The starting design was a 117-residue nanobody that sat across a strand and the neighbouring helices of its target, a YokE-like PH domain-containing protein from Oscillospiraceae. Nothing here was measured, and all structures and binding effects are computational predictions.

Target: MDEDEFAYLTFIGLHRFHSMSAHQRNFAYAVTNKRIIMAQMRSFRRTRMESVPLNAVLNLSFDNNDSIGIVKILLANDAICVGMSQESIDALSKRLTELLPVIQQYAQQLPTTES

Starting binder: QLQLVESGGGLVQAGGSMRLSCAASGFTLNAVLGWHRQAPGKQRELVAKIRGGTTYYDDSVKGRFTISRDNTKNTVYLQMNSLKVEDTAVYYCAAIFNLEGGRLSYWGQGTQVTVSS

This is the structural model for those sequences.
Amino acid sequence: MDEDEFAYLTFIGLHRFHSMSAHQRNFAYAVTNKRIIMAQMRSFRRTRMESVPLNAVLNLSFDNNDSIGIVKILLANDAICVGMSQESIDALSKRLTELLPVIQQYAQQLPTTES
Amino acid sequence: QLQLVESGGGLVQAGGSMRLSCAASGFTLNAVLGWHRQAPGKQRELVAKIRGGTTYYDDSVKGRFTISRDNTKNTVYLQMNSLKVEDTAVYYCAAIFNLEGGRLSYWGQGTQVTVSS
């Protein structure tokens, strides 16, 4: 993370979730003032990390179906689904709703084309 | 898939008021949200748009229409006052993203507004 970057929301979930038999295991996620960081949870120095800038995120949506919650990070050419418990998705949804004005302010300060 | 669903349209007498709603399927972070309309036999035209509290209105609706958003409900509104027969159209909600790779637009299915004299 850069010197003026900070994380204000973190969560854990099953990365690129399609089903309980089709996912990339647990990742840790951090929403910062610049991006969403997605890092594989490892006990050693080996780290698999991905990130997307906040201004590239088209939509964050939540689906709390039967036995598993899903948060979907929609991009122009990709959709990243993160699976978690129903309790976790409820808590994350509440937290995101409370933080949304701040997150939107940061996203809108990043470079974009004119509307 | 980002989905937009309009509601609130219908029949109203000239001079009346109506509020349109557009519910998004999730949180939008950096979209230009707006309302467009298409009258019979005409091209779709921008009515109003909003991004980060900054609004824009077409001259034909300034002072009569107000766009607003409720981020906690993922909803954008169009309050239409002092309606005229020429406001009759199908009203569409739009979410527009200006990305480095190009412009992306997402549209609702539309809601009919009919203003009778």
């Amino acid at each position: 993370m850069d010197e003026d970057e900070f994380a204000y929301l973190t969560f854990i979930g099953l990365h690129r979730f399609h089903s309980m038999s089709a996912h990339q295991r647990n990742f840790a996620y951090a929403v910062t003032n610049k991006r969403i960081i997605m890092a594989q949870m490892r006990s050693f120095r080996r780290t698999r990390m991905e990130s997307v800038p906040l201004n590239a995120v088209l939509n964050l949506s939540f689906d709390n179906n039967d036995s598993i919650g899903i948060v979907k990070i929609l991009l122009a050419n990709d959709a990243i689904c993160v699976g978690m418990s129903q309790e976790s998705i409820d808590a994350l949804s509440k937290r995101l709703t409370e933080l949304l004005p701040v997150i939107q302010q940061y996203a809108q300060q990043l470079p974009t084309t004119e509307s | 898939q980002l989905q937009l669903v309009e509601s609130g349209g219908g029949l109203v007498q000239a001079g009346g008021s109506m509020r349109l709603s557009c519910a998004a399927s999730g949180f939008t972070l950096n979209a230009v949200l707006g309302w467009h309309r298409q009258a019979p036999g005409k091209q779709r035209e921008l009515v109003a748009k909003i991004r980060g509290g900054t609004t824009y209105y077409d001259d034909s609706v300034k002072g009569r229409f107000t766009i607003s958003r409720d981020n906690t409900k993922n909803t954008v509104y169009l309050q239409m006052n002092s309606l005229k027969v020429e406001d009759t159209a199908v009203y569409y909600c739009a979410a527009i993203f200006n990305l480095e790779g190009g412009r992306l637009s997402y549209w609702g299915q539309g809601t009919q507004v009919t203003v009778s004299s």

Residues are numbered sequentially along each chain, without an antibody numbering scheme. In the binder's CDR1 loop, F27 paired its backbone with target L60 and laid its ring among target L60, F62, L96, T97 and L100, while binder L29 rested on target V57 and I103. From CDR3, F97, L99, L104 and Y106 gathered around target L58. Each variant was made from, and compared with, the best design so far, called the parent.

T28->P, when placed in the parent, shifted predicted binding very unfavorably. The backbone of this CDR1 threonine had formed a hydrogen bond with target Q104, and the variant could not be placed reliably on the target. Proline restricts the backbone and removes its amide hydrogen, so it may have distorted the loop.

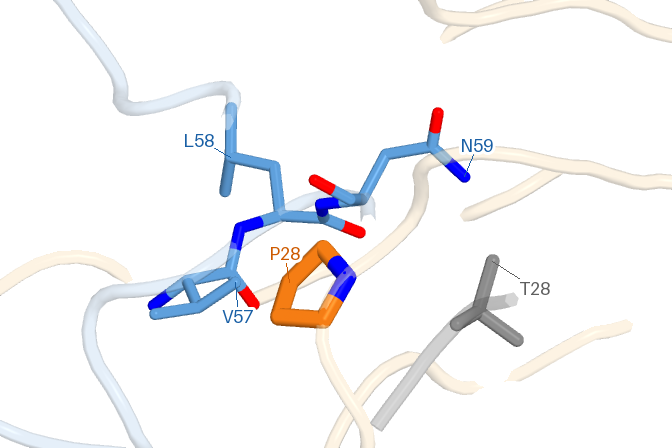
T28->P overlaid on the parent's pose near target V57, L58 and N59, with the old side chain gray, the new one orange and target residues blue. These views use one predicted model apiece and draw its polar contacts as dashes; the discussion ignores those that don't recur across predictions.

The variant with F27->S and F97->Y gave a large loss of predicted affinity. No dependable pose emerged. Serine is too small and polar to replace the CDR1 ring among the target's leucines, a plausible cause, although this variant alone could not separate it from the CDR3 mutation beside target L58.

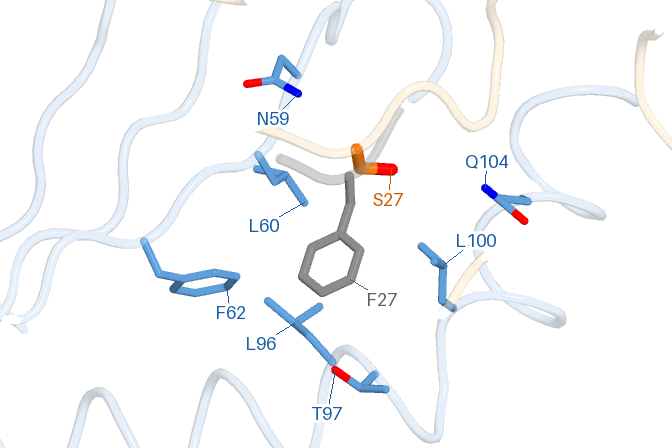
F27->S overlaid on the parent's pose, among target L60, F62, L96, T97 and L100.

What the R51->K variant did to predicted binding was essentially nothing, and it was not kept. The CDR2 arginine had leaned on target Q108, whereas lysine retained the charge but made no lasting contact. That packing apparently contributed little.

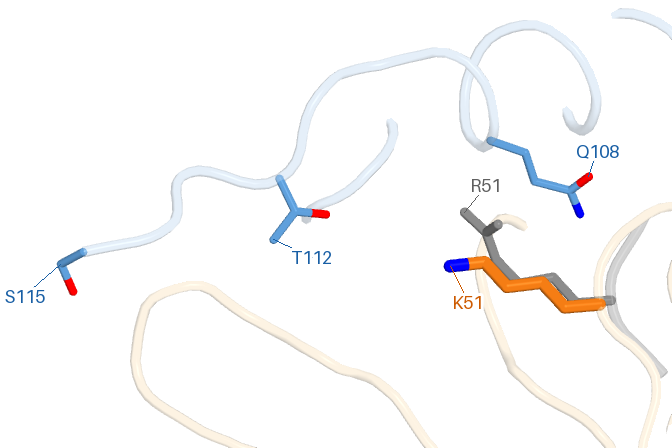
R51->K with target Q108, T112 and S115.

As far as modelled binding went, N30->S with F97->I was strongly detrimental. N30 in CDR1 had lain against target A107 and Q108, and F97 in CDR3 against target L58. Both replacements were smaller and may have left gaps, but there was no trustworthy structure to show this, and neither mutation was tested alone.

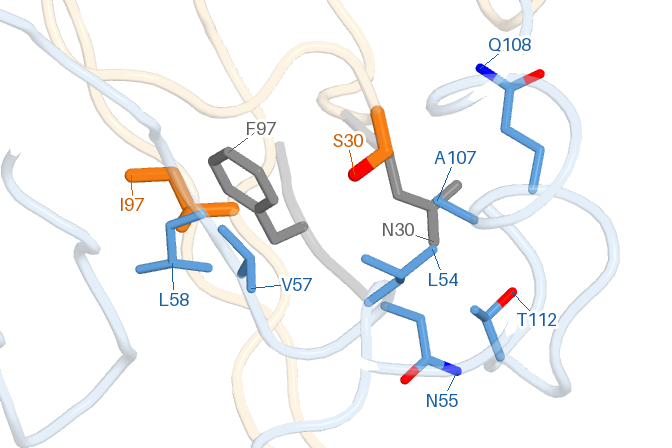
N30->S and F97->I overlaid on the parent's pose, near target L58, A107 and Q108.

Adding F97->Y by itself made predicted binding no different, and the parent was retained. The ring still covered target L58 and now also hydrogen-bonded to its backbone. Elsewhere, the binder's backbone gained a bond from G52 to target Q108 and lost one from F27 to target N59. Since tyrosine was tolerated here, F27->S became the likely cause of the earlier paired loss.

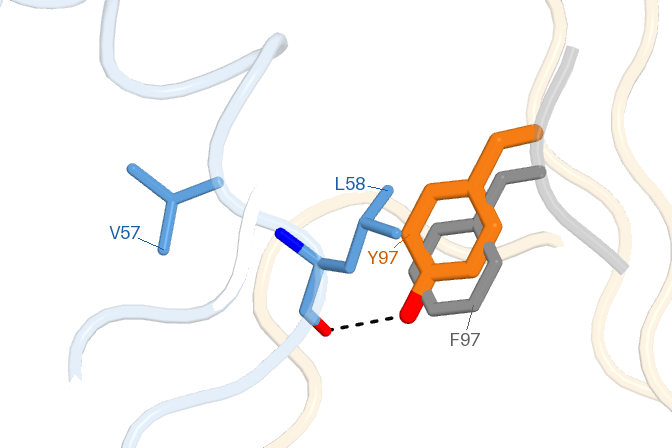
F97->Y beside target V57 and L58.

Applied to this binder, G26->N was predicted to be highly detrimental. This CDR1 glycine had bonded through its backbone to target N59, and the variant's placement was uncertain. Glycine fits tight spaces and unusual backbone angles, so an added side chain may have disturbed the loop's approach to the target strand.

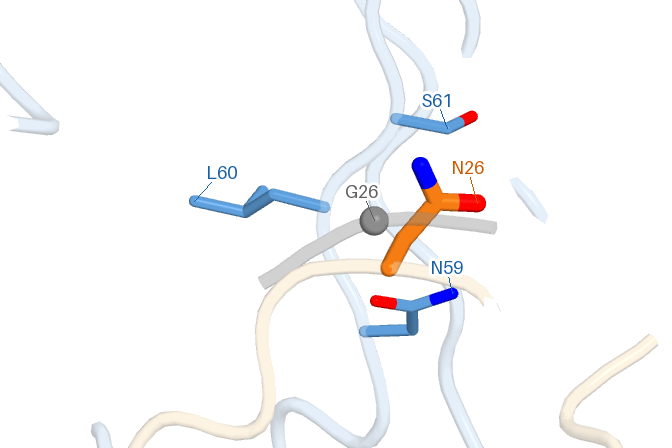
G26->N beside target N59, L60 and S61.

F27->W and V32->Q, placed together in the parent, moved computed binding sharply in the unfavorable direction. No convincing complex was obtained. Tryptophan may have been too bulky for the site that held binder F27. V32, also in CDR1, had no steady contact with the target, but a polar replacement could have altered the loop's support.

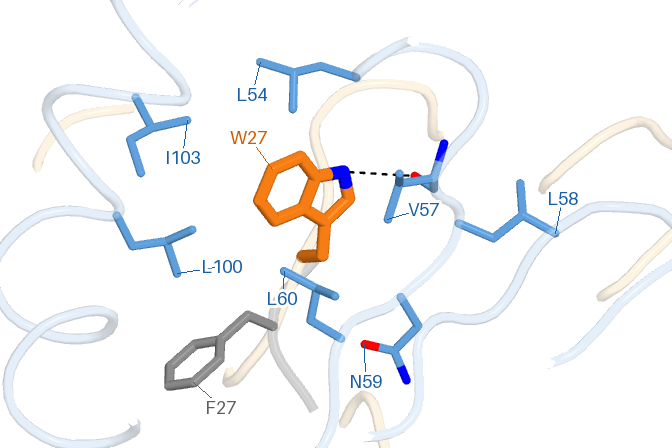
F27->W with target V57, L60, L100 and I103.

Variant L99->F brought a loss of predicted affinity. The CDR3 leucine had rested on target L58, whereas phenylalanine lay against target N55 and A56. The larger side chain thus changed partners, and the new contacts seemingly did not make up for the hydrophobic one it left.

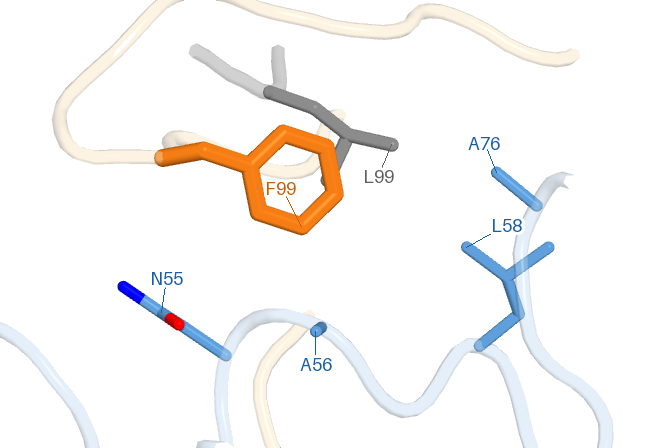
L99->F with target N55, A56, L58 and A76.

What G26->A with F97->K did to predicted binding was reduce it greatly. The first mutation added a methyl group where CDR1 bonded to target N59, and the second put a charge where a CDR3 ring had covered the nonpolar target L58. Either could have been harmful, and the variant had no reliable pose to help decide.

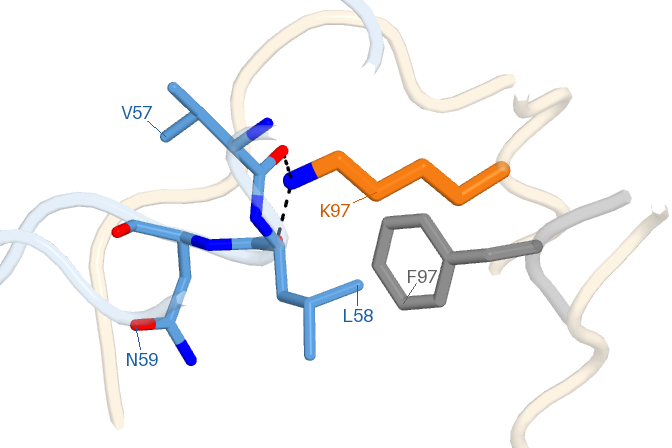
F97->K near target V57, L58 and N59.

For binding the target, T28->I with L99->Y was predicted to be beneficial, and this variant became the parent. Binder I28 preserved the backbone bond to target Q104, while Y99 lay on target A56 instead of L58. Binder S25 gained a hydrogen bond to target N59, and binder N30 and R51 reached target L54 and Q109, respectively. Binder F27 lost its bond to target N59, and binder L104 left target A76. With two mutations and such scattered adjustments, the contacts did not identify the source of the gain.

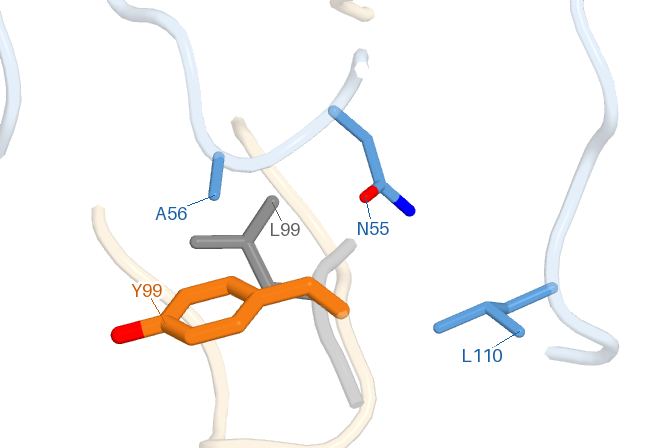
L99->Y near target N55, A56 and L110, with the old binder overlaid on the new pose.

Adding N98->H was expected to make binding weaker. In the new parent, this CDR3 asparagine made a backbone hydrogen bond to target N55, but histidine only grazed target N55, T112 and E114. The recently gained contacts of binder S25, N30 and R51 also disappeared, although binder L29 and L104 picked up packing. The ring may have nudged the loop into a less suitable position.

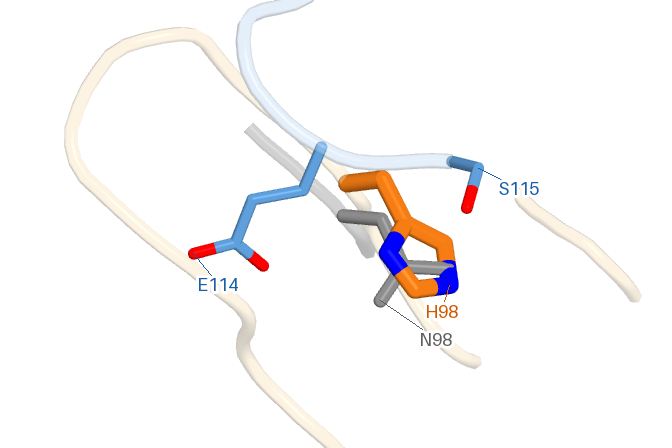
N98->H near target E114 and S115, with the old binder overlaid on the new pose.

Applied together, I28->V and Y106->F were predicted to be severely detrimental. Binder I28 had bonded to target Q104 through its backbone, and Y106 in CDR3 had touched target L58. The variant lacked only a methyl group and a hydroxyl, yet it could not be positioned with confidence. The parent's contacts did not explain so large an effect.

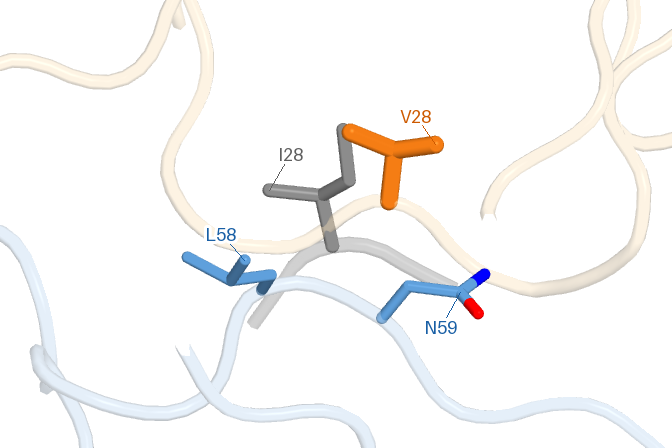
I28->V near target L58 and N59.

F27->Y, when placed in the parent, shifted predicted binding favorably and was carried forward. Tyrosine kept the backbone pairing with target L60 and the packing against target F62, L96 and L100, and it hydrogen-bonded to target T97, which phenylalanine had merely touched. The site appeared to suit an aromatic ring with a polar tip. Other contacts moved too, with binder L29 gaining target V57 and binder N98 losing its bond to target N55, so the hydroxyl's bond may not have been the whole reason.

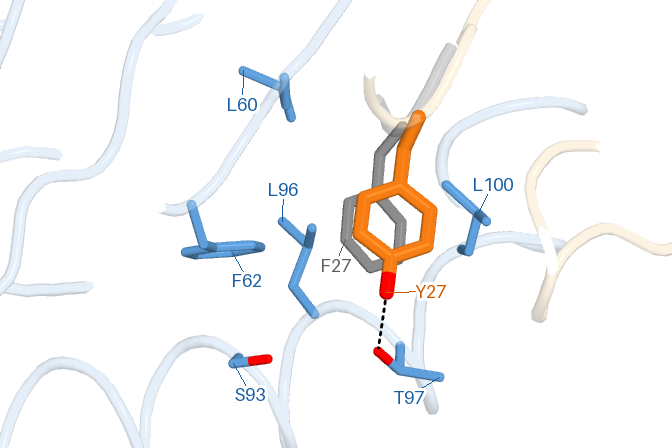
F27->Y among target L60, F62, L96, T97 and L100.

Variant Y99->L yielded a gain in predicted affinity and became the parent. Tyrosine had lain on target N55 and A56 and paired its backbone with target T113, whereas the restored leucine only brushed target N55, A56, L58 and A76. Those lighter contacts did not explain the gain, but the result agreed with the earlier preference for leucine over phenylalanine. It also suggested that T28->I had been the helpful member of its pair, though that mutation was never tested alone.

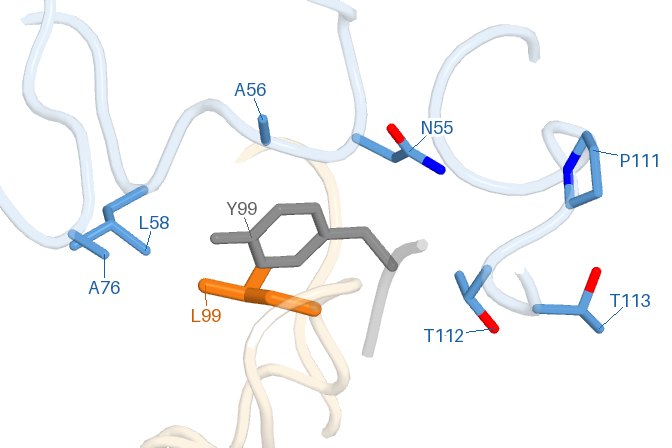
Y99->L with target N55, A56, L58, A76 and T113.

What F97->Q with L104->I did to modelled binding was reduce it steeply. In CDR3, glutamine still touched target L58 and added a hydrogen bond to the backbone of target N55, while isoleucine kept the contact with target A76. Binder L29 and N30 also gained hydrogen bonds, although N30 left target Q108. The contacts gave no clear reason for the loss, but a polar amide may have been a poor substitute for a ring against leucine.

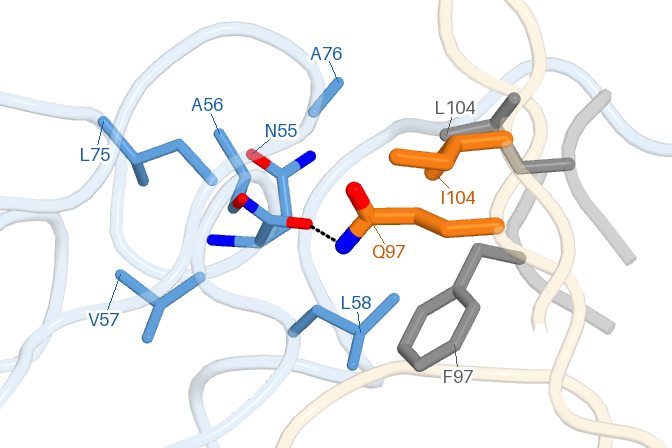
F97->Q and L104->I with target N55, L58 and A76.

As far as predicted binding went, Y27->V with E100->H was very detrimental. Valine preserved the backbone pairing with target L60 and still met target L96 and L100, but it lost target F62 and the bond to T97. Nearby, binder L29 came away from target V57 and I103. In CDR3, E100 had only skimmed target T112, and histidine found no steady partner. An underfilled site at binder position 27 seemed the likelier cause, though the loss of negative charge could not be excluded.

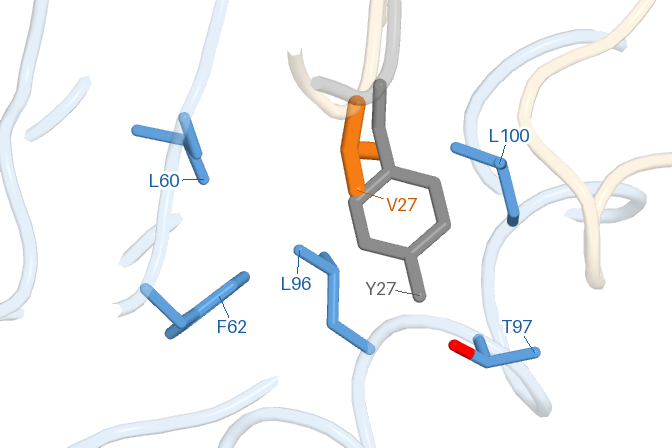
Y27->V among target L60, F62, L96, T97 and L100.

Adding I28->W and L99->M was expected to make binding much weaker. In the parent, I28 bonded to target Q104 through its backbone, and L99 made only glancing contacts around target A56 and L58. The variant had no well-defined placement. A bulky tryptophan could have crowded CDR1, but its effect was not separated from that of the methionine.

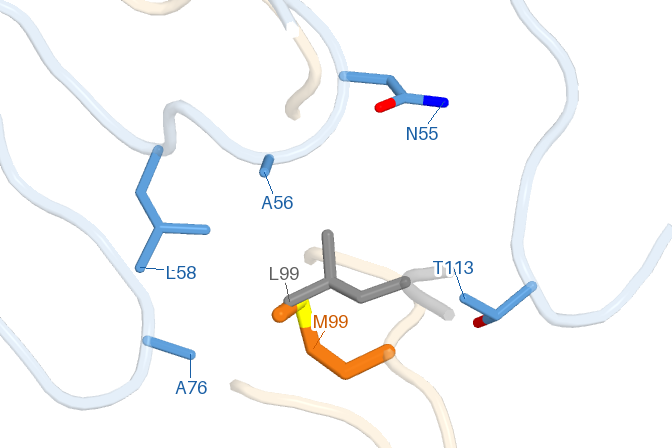
L99->M with target N55, A56, L58 and A76.

Applied to the parent, L29->A with N98->E was predicted to be strongly detrimental. Binder L29 had nestled among target V57, L60 and I103, with a backbone bond to target Q108, while binder N98 scarcely reached target T112. Alanine would probably have left a hydrophobic gap under CDR1, although no credible pose confirmed this and the new charge in CDR3 may also have mattered.

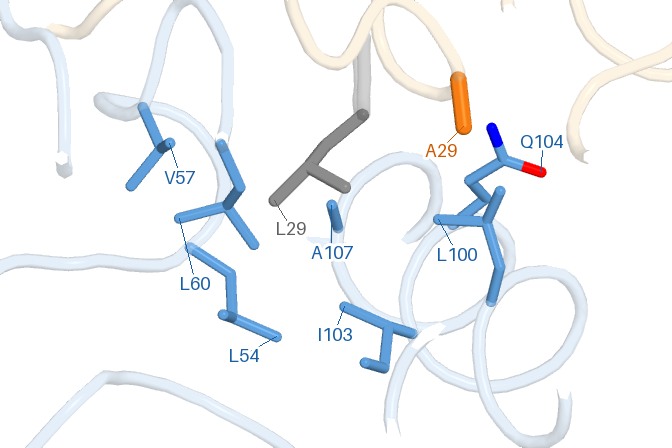
L29->A overlaid on the parent's pose, among target V57, L60 and I103.

The best design overall carried F27->Y and T28->I, with position 99 returned to its original leucine. It was predicted to bind far better than the starting design, and its interface was modelled with moderate confidence.

Final binder: QLQLVESGGGLVQAGGSMRLSCAASGYILNAVLGWHRQAPGKQRELVAKIRGGTTYYDDSVKGRFTISRDNTKNTVYLQMNSLKVEDTAVYYCAAIFNLEGGRLSYWGQGTQVTVSS

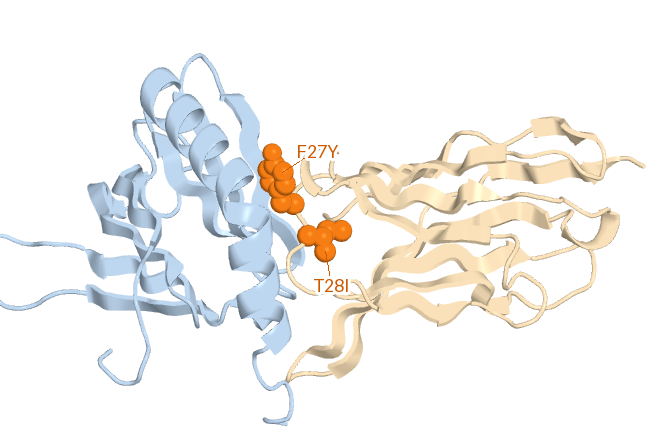
The final complex, with the target pale blue, the binder pale orange and the side chains that differ from the start as orange spheres.

Against this target, the predictions favored a binder whose CDR1 paired with the strand at target L60 and filled the hydrophobic surface between strand and helix. Binder position 27 did best with tyrosine, which offered a ring to target F62, L96 and L100 and a hydrogen bond to target T97. Around it, the favored loop had glycine at 26, isoleucine at 28, leucine at 29 against target V57, L60 and I103, and asparagine at 30 against target A107 and Q108. Framework N71, never varied, also bonded to target Q104. In CDR3, the predictions favored an aromatic ring, phenylalanine or tyrosine, at 97 against target L58, with binder Y106 alongside, and leucine over an aromatic residue at 99.

The clearest things to avoid in the binder were asparagine at 26, proline at 28 and histidine at 98. Small residues or tryptophan at 27, alanine at 29 and nonaromatic residues at 97 were also disfavored, though only as members of paired mutations. Extra hydrogen bonds did not by themselves ensure better predicted binding, and the one gained by binder Y27 came with its aromatic packing largely preserved.